The binder covered a surface where short helices lie beside β-strands on its target, a stress-response A/B barrel domain-containing protein from leotiomyceta.

Target sequence: MPVYHVVLFKLKPDVTAQQVDNWREMVLAMHGQVPGLLKISFGEPLPITASRAQGFNIGIVAILDKADTIPIYATHSAHQPVMKMRQELCTDSLAYDMEFES

Starting minibinder, 88 residues: QSQQERIVRFIERSLQQEERDLQQAQQNPPRLSRAERQKVRREARLARQLRRYLRQYRRLQRQGASSAQLERIYQRILQVGAQILFQD

A model of the two together, with the target as the first chain:
């Protein structure tokens, strides 16, 4: 059963657009390297609902082939620079993993 | 199995770094708000729990425990590890 791996982040106040773009590139590069990672997207909240995002201003949505792929994804070598960049740029994160019918 | 072993070794290395950071903070306490101190205490409790599960996993592995026994403790390692380590 496939999984939506959803993580929302709060950026530190002094993070630049270039730092976000570099992080985006690292996130998107995991596709094709992590077995079972079917799709991954990186984005900001849409302006129309951004005020309801409770201060979260970056999000990822990944599609994993199954729940067992979650630890494979999290510990993969392609994920390590993504994790280091998150630690450097963010003050908080919120993770929500859910199975879905495909 | 080799994938499970790779994941456990990653968690062990990450936990070792967290344990060193916690030890350093005890020796040179940073100035923290009440909320920040509560978070640090929760993380310390989770780190100790994760270390106990990792020790149990390695002990059972050395003793030749069944795949089913190893799988049960592996799932506990993942559950606690996710609370500390799987945030992206």
């Amino acid at each position: 059963m496939p999984v939506y791996h959803v993580v929302l982040f709060k950026l530190k106040p002094d993070v630049t657009a270039q730092q976000v773009d570099n992080w985006r590139e690292m996130v998107l590069a995991m596709h094709g390297q992590v077995p079972g990672l079917l799709k991954i997207s990186f984005g900001e909240p849409l302006p129309i609902t951004a005020s309801r995002a409770q201060g979260f201003n970056i999000g990822i949505v990944a599609i994993l082939d199954k729940a067992d792929t979650i630890p494979i994804y999290a510990t993969h070598s392609a994920h390590q620079p993504v994790m280091k960049m998150r630690q450097e740029l963010c003050t908080d994160s919120l993770a929500y993993d859910m199975e879905f019918e495909s | 199995q080799s994938q499970q072993e790779r994941i456990v070794r990653f968690i062990e290395r990450s936990l070792q770094q967290e344990e060193r950071d916690l030890q350093q903070a005890q020796q040179n306490p940073p100035r923290l708000s009440r909320a920040e101190r509560q978070k640090v205490r929760r993380e310390a409790r989770l780190a100790r729990q994760l270390r106990r599960y990792l020790r149990q996993y390695r002990r059972l592995q050395r003793q030749g425990a069944s795949s089913a026994q190893l799988e049960r403790i592996y799932q506990r390692i993942l559950q606690v590890g996710a609370q500390i380590l799987f945030q992206d």

All structures and binding outcomes described here were computed, not measured. Each design was made from the best one so far, called the baseline, and compared with it. Residues belong to the binder unless assigned to the target.

## Design 1

Phenylalanine went in place of Tyr74, which grazed target Pro71, and tyrosine in place of Phe86, a tail residue resting on target Pro71, Ala74 and Thr75. When these edits were introduced, the predicted complex was far weaker. No reliable pose emerged, leaving it unclear whether removing one hydroxyl or adding the other mattered.

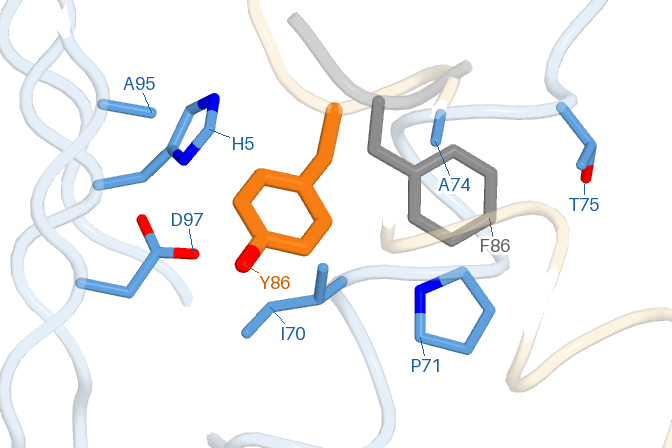
Tyrosine (orange) in place of Phe86 (gray), with target Pro71, Ala74 and Thr75 (blue). Throughout, dashed lines are the polar contacts of just the one model drawn; a bond that most other predictions lack is treated as absent in the text.

## Design 2

The tail received glutamate in place of Phe86, methionine in place of the lightly engaged Gln87, and proline in place of Asp88, which had hydrogen-bonded to target Tyr73 and His79 and paired with target Arg86. Against the baseline, this variant lost heavily on predicted affinity. It could not be placed confidently, perhaps because aromatic packing and a salt bridge were removed together.

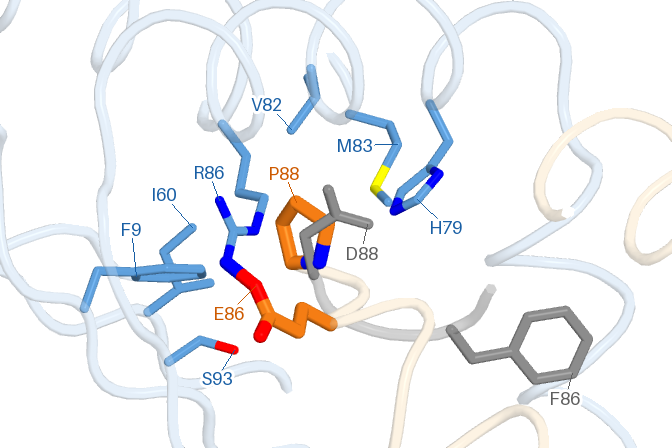
Proline in place of Asp88 and glutamate in place of Phe86, with target His79, Met83 and Arg86.

## Design 3

Asparagine went in place of Ser14, which had no stable contact in helix 1, and glutamate in place of the salt-bridging Asp88. With both present, predicted binding rose, and this became the baseline. Asn14 brushed target Met83. Glu88 kept the bridge, reached target Val82 and made backbone hydrogen bonds to target His5 and Tyr73. The longer acid may have fitted better, although neither edit was isolated.

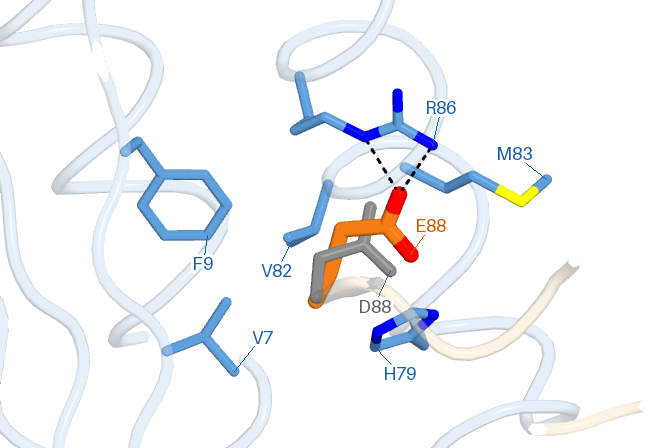
Glutamate in place of Asp88, with target His79, Val82, Met83 and Arg86.

## Design 4

Leucine in place of Ile11 and arginine in place of Glu71 altered noncontacting positions in helices 1 and 3. With these edits, the modelled association seemed to deteriorate. Neither new residue engaged the target, but Arg6 and Phe86 lost contacts with target Thr75, suggesting an indirect effect.

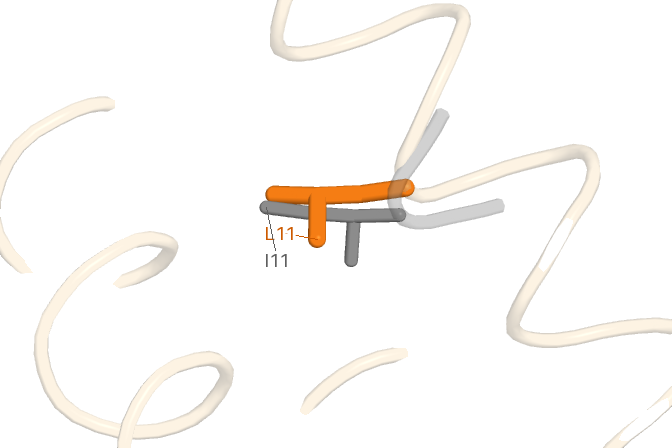
Leucine in place of Ile11, with no target residue near enough to show.

## Design 5

Lysine went in place of Phe10, which lay against target Thr75 and Gln80; leucine in place of Gln87, which contacted target Arg86 and Ser93; and methionine in place of the salt-bridging Glu88. When these were introduced, the predicted complex was weaker. The pose shifted, putting Lys10 on target Ile72, Leu87 on target Met83, and Met88 on target Asp92 and Ser93. Losing Glu88's polar contacts may have contributed.

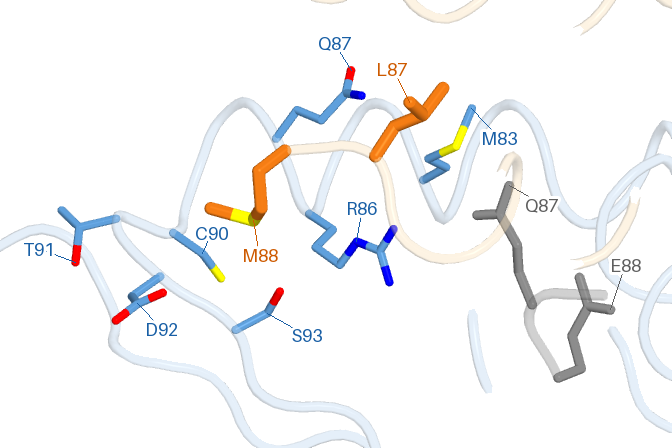
Methionine in place of Glu88 and leucine in place of Gln87, with target Met83, Arg86 and Ser93 (old binder overlaid on the new pose).

## Design 6

Methionine in place of Lys39, in helix 2, and isoleucine in place of Glu88 changed the partners of target Asp92 and Arg86, respectively. Against the baseline, the variant lost on predicted affinity. Met39 made no lasting contact, while Ile88 settled against target Phe9, Trp23 and Val82. Hydrophobic packing apparently did not repay the loss of two salt bridges.

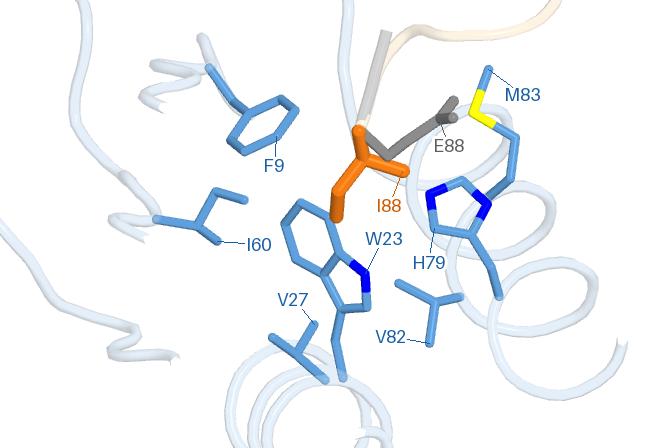
Isoleucine in place of Glu88, with target Phe9, Trp23 and Val82.

## Design 7

Proline went in place of Phe86, which covered target Pro71, Ala74 and Thr75, and glutamine in place of Glu88, the partner of target Arg86. With both present, predicted binding fell sharply. No dependable pose remained; a stiffened tail, the missing ring or the lost charge could have been responsible.

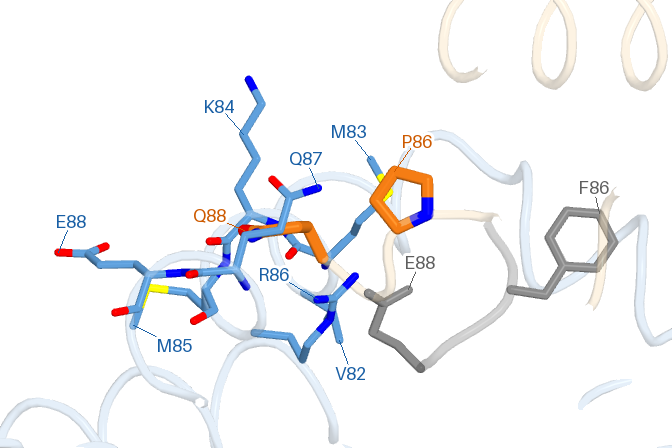
Glutamine in place of Glu88 and proline in place of Phe86, overlaid on the earlier pose, with target Val82, Met83 and Arg86.

## Design 8

Asparagine went in place of the noncontacting Arg9, valine in place of Phe10, and leucine in place of Gln87. Phe10 had touched target Thr75 and Gln80, and Gln87 target Arg86 and Ser93. With these edits, the modelled association seemed to hold, and the baseline was retained. In an altered pose, Val10 met target Ile72 and Leu87 met target Met83, possibly offsetting the contacts given up.

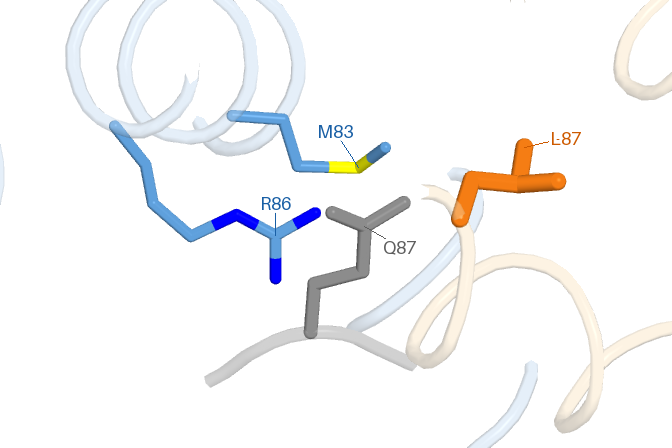
Leucine in place of Gln87, with target Met83 and Arg86 (old binder overlaid on the new pose).

## Design 9

Valine in place of Phe10 and leucine in place of Gln87 recurred, now with histidine in place of Leu46, a noncontacting helix 2 residue. When these were introduced, the predicted complex was far tighter, and all three were carried forward. Val10 rested on target Thr75 and Leu87 on target Pro71 and Ala74, a nonpolar patch suited to leucine, while Phe86 left target Pro71. Asn14 and Glu88 gained hydrogen bonds to target Gln80 and Ser93, respectively. The contrast with design 8 implicated adding His46 or keeping Arg9, but neither had contacts to explain it.

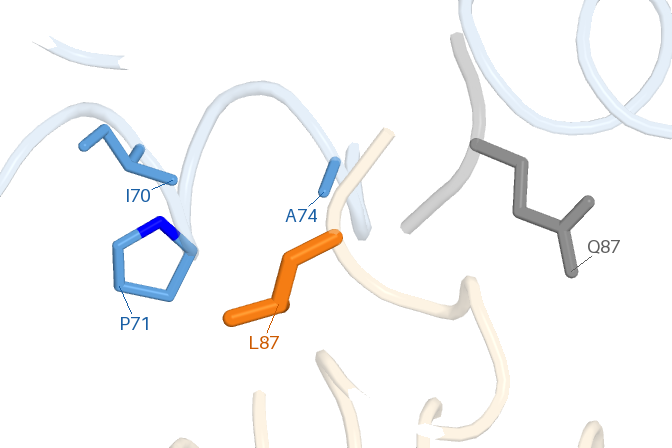
Leucine in place of Gln87, with target Ile70, Pro71 and Ala74 (old binder overlaid on the new pose).

## Design 10

Leucine went in place of Ile11, which now grazed target Thr75, and glycine in place of Leu85, which skimmed target Met83, Arg86 and Ser93. Against the baseline, the variant won on predicted affinity and replaced it. Leu11 pressed against target Thr75, and Glu88 reached target Ala95. Glycine may have freed the tail to settle, while Leu11, unlike in design 4, had a surface within reach.

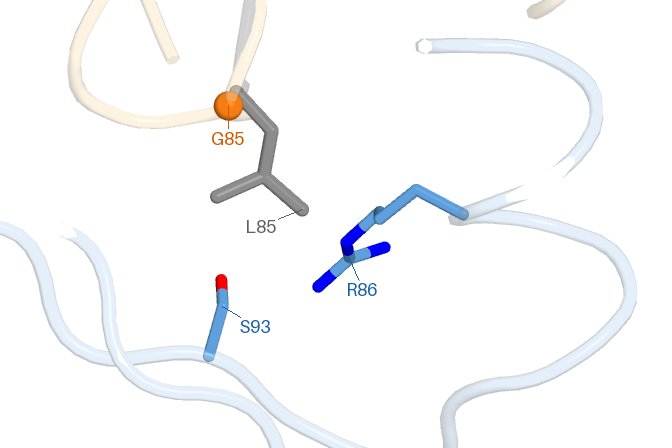
Glycine in place of Leu85, with target Arg86 and Ser93.

## Design 11

Aspartate in place of Gln17, in helix 1, and glycine in place of Pro30, in a loop, changed residues without stable contacts. With both present, predicted binding stayed level, and neither was kept. Asp17 formed a salt bridge with target Lys84, perhaps too exposed to add much.

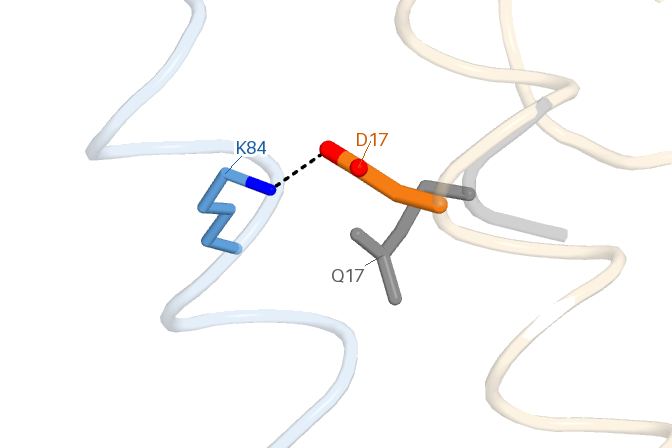
Aspartate in place of Gln17, with target Lys84.

## Design 12

Glutamine went in place of Arg6, which hydrogen-bonded to target Thr75, and tyrosine in place of Glu88, by now against target His5, Val7, Ser93 and Ala95. With these edits, the modelled association seemed to hold, leaving the baseline unchanged. Gln6 disengaged, whereas Tyr88 kept the bond to target Ser93 and added contacts with target His79 and Arg86. Gain and loss may have cancelled.

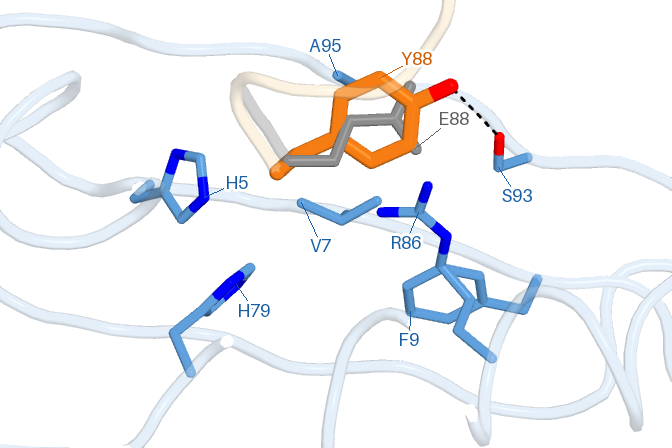
Tyrosine in place of Glu88, with target Val7, Arg86, Ser93 and Ala95.

## Design 13

Leucine went in place of Arg6, the partner of target Thr75; glycine in place of Ile7, which lay on target Pro71 and Ile72; and alanine in place of Glu88, on the target's strands. When these were introduced, the predicted complex was far weaker. Leu6 lost contact, Gly7 only brushed target Thr75, and Ala88 retained just target Val7. Both helix 1 and the tail had probably lost their grip.

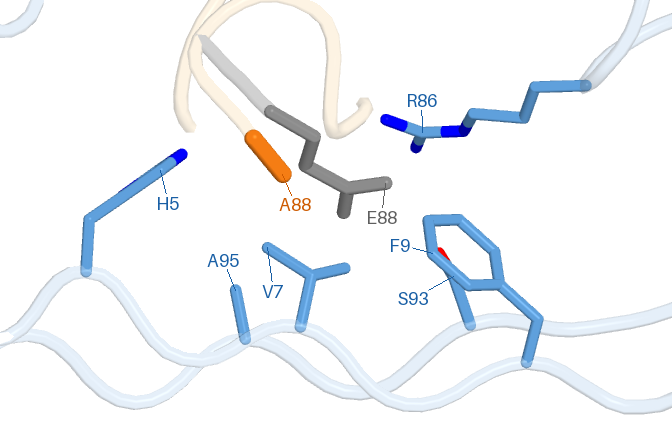
Alanine in place of Glu88, with target His5, Val7 and Ser93.

## Design 14

Glycine in place of Pro30, arginine in place of Gln38 (helix 2) and proline in place of Ser67 (helix 3) altered noncontacting positions. Against the baseline, the variant tied on predicted affinity and was not retained. None of the replacements engaged the target, which probably explains the tie.

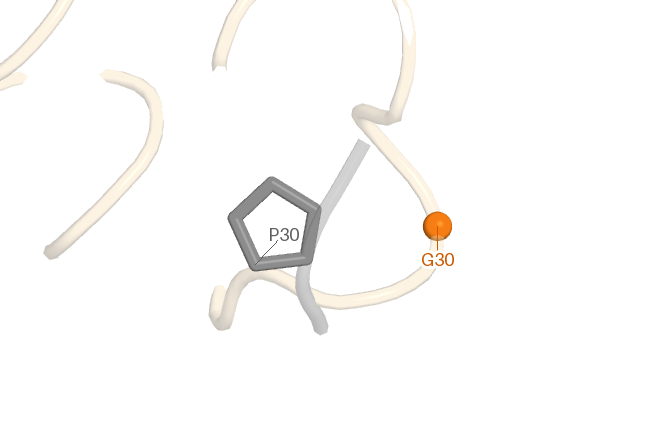
Glycine in place of Pro30, with no target residue nearby (old binder overlaid on the new pose).

## Design 15

Threonine went in place of Gln16, in helix 1, and arginine in place of Glu71; neither original had a lasting target contact. With both present, predicted binding stayed level, and the baseline stood. Arg71 grazed target Asp68, apparently too lightly for their opposite charges to help.

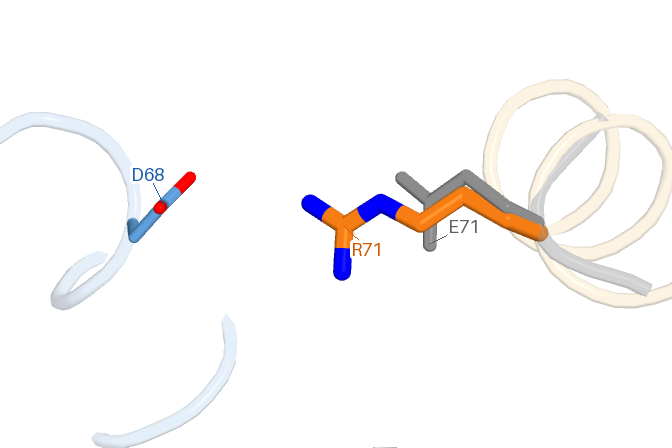
Arginine in place of Glu71, with target Asp68.

## Design 16

Valine went in place of Ile7, which touched target Pro71 and Ile72, and glutamate in place of the noncontacting Gln24 in helix 1. With these edits, the modelled association seemed to hold, and neither was adopted. Val7 kept both contacts and Glu24 made none, suggesting that a smaller branched side chain sufficed.

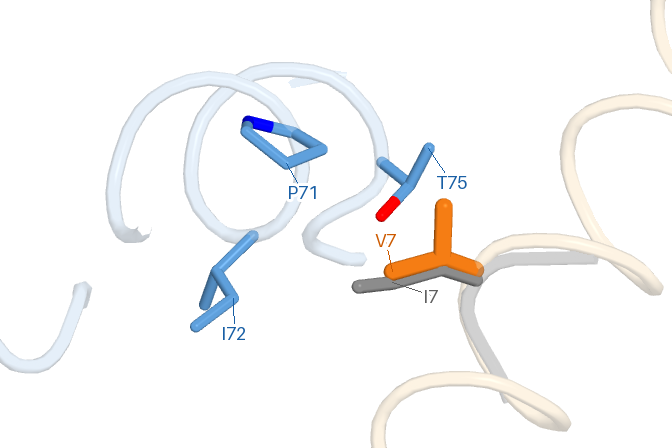
Valine in place of Ile7, with target Pro71, Ile72 and Thr75.

## Design 17

Valine in place of Ile7 was paired with glutamine in place of Ile73, a helix 3 residue off the interface. When these were introduced, the predicted complex was about as tight, and the baseline remained. Val7 again covered target Pro71 and Ile72, probably preserving the packing that mattered.

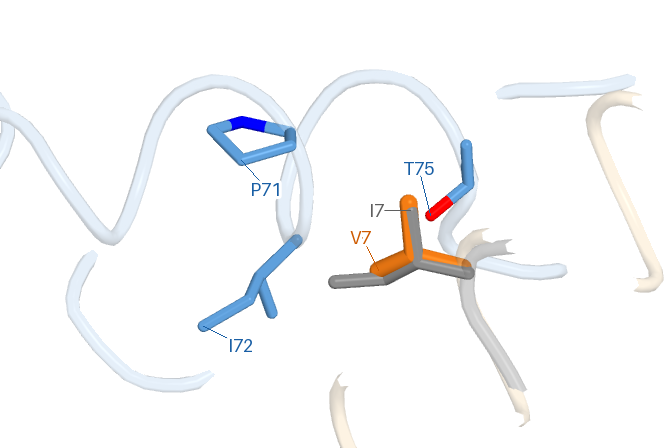
Valine in place of Ile7, beside target Pro71, Ile72 and Thr75.

## Design 18

Valine in place of Ile7 accompanied arginine in place of the noncontacting Glu71. Against the baseline, the variant tied on predicted affinity and was not kept. Val7 held the same contacts and Arg71 formed no stable one, suggesting that both were simply tolerated.

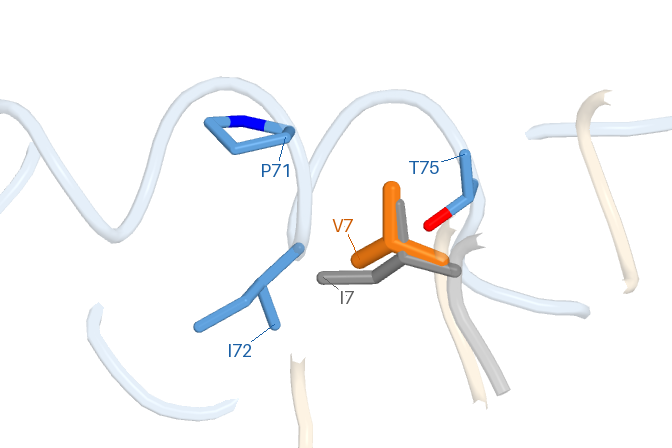
Valine in place of Ile7, shown with target Pro71, Ile72 and Thr75.

## What the predictions favored

Design 10 was the best overall, with a confidently modelled interface and far better predicted binding than the start. It carried Asn14 and Glu88 from design 3, Val10, His46 and Leu87 from design 9, and its own Leu11 and Gly85.

Final sequence: QSQQERIVRVLERNLQQEERDLQQAQQNPPRLSRAERQKVRREARHARQLRRYLRQYRRLQRQGASSAQLERIYQRILQVGAQIGFLE

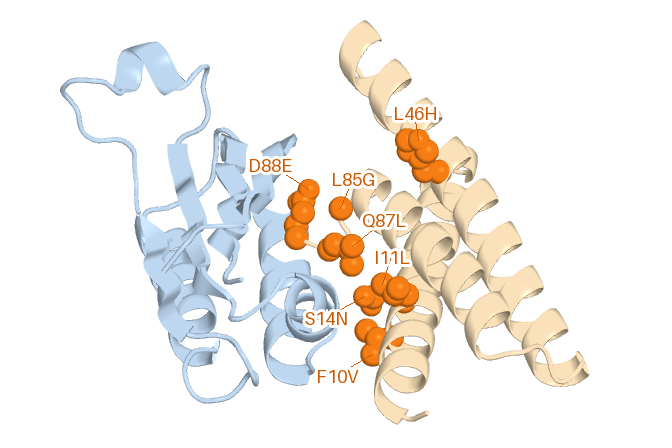
The final complex, with the target pale blue, the binder pale orange and side chains differing from the start as orange spheres.

The predictions favored aliphatic side chains over target Pro71, Ile72 and Thr75, supplied by isoleucine or valine at binder position 7 and by Val10, Leu11, Leu78 and Leu87. Polar partners completed the interface: Arg6 for target Thr75, Asn14 for target Gln80, and the positive Lys39 for target Thr91 and Asp92. At position 88, they favored a long side chain able to lie on target Val7 and Ala95 while hydrogen-bonding to target Ser93, as glutamate and tyrosine did.

Because edits always came in groups, the cautions are tentative. The predictions disfavored designs with a nonpolar residue at 88, or with Arg6 and Ile7 removed together. Every design replacing Phe86 also fared far worse, although that residue was not among the main final contacts. Edits away from the interface generally brought no predicted gain, with His46 a possible exception.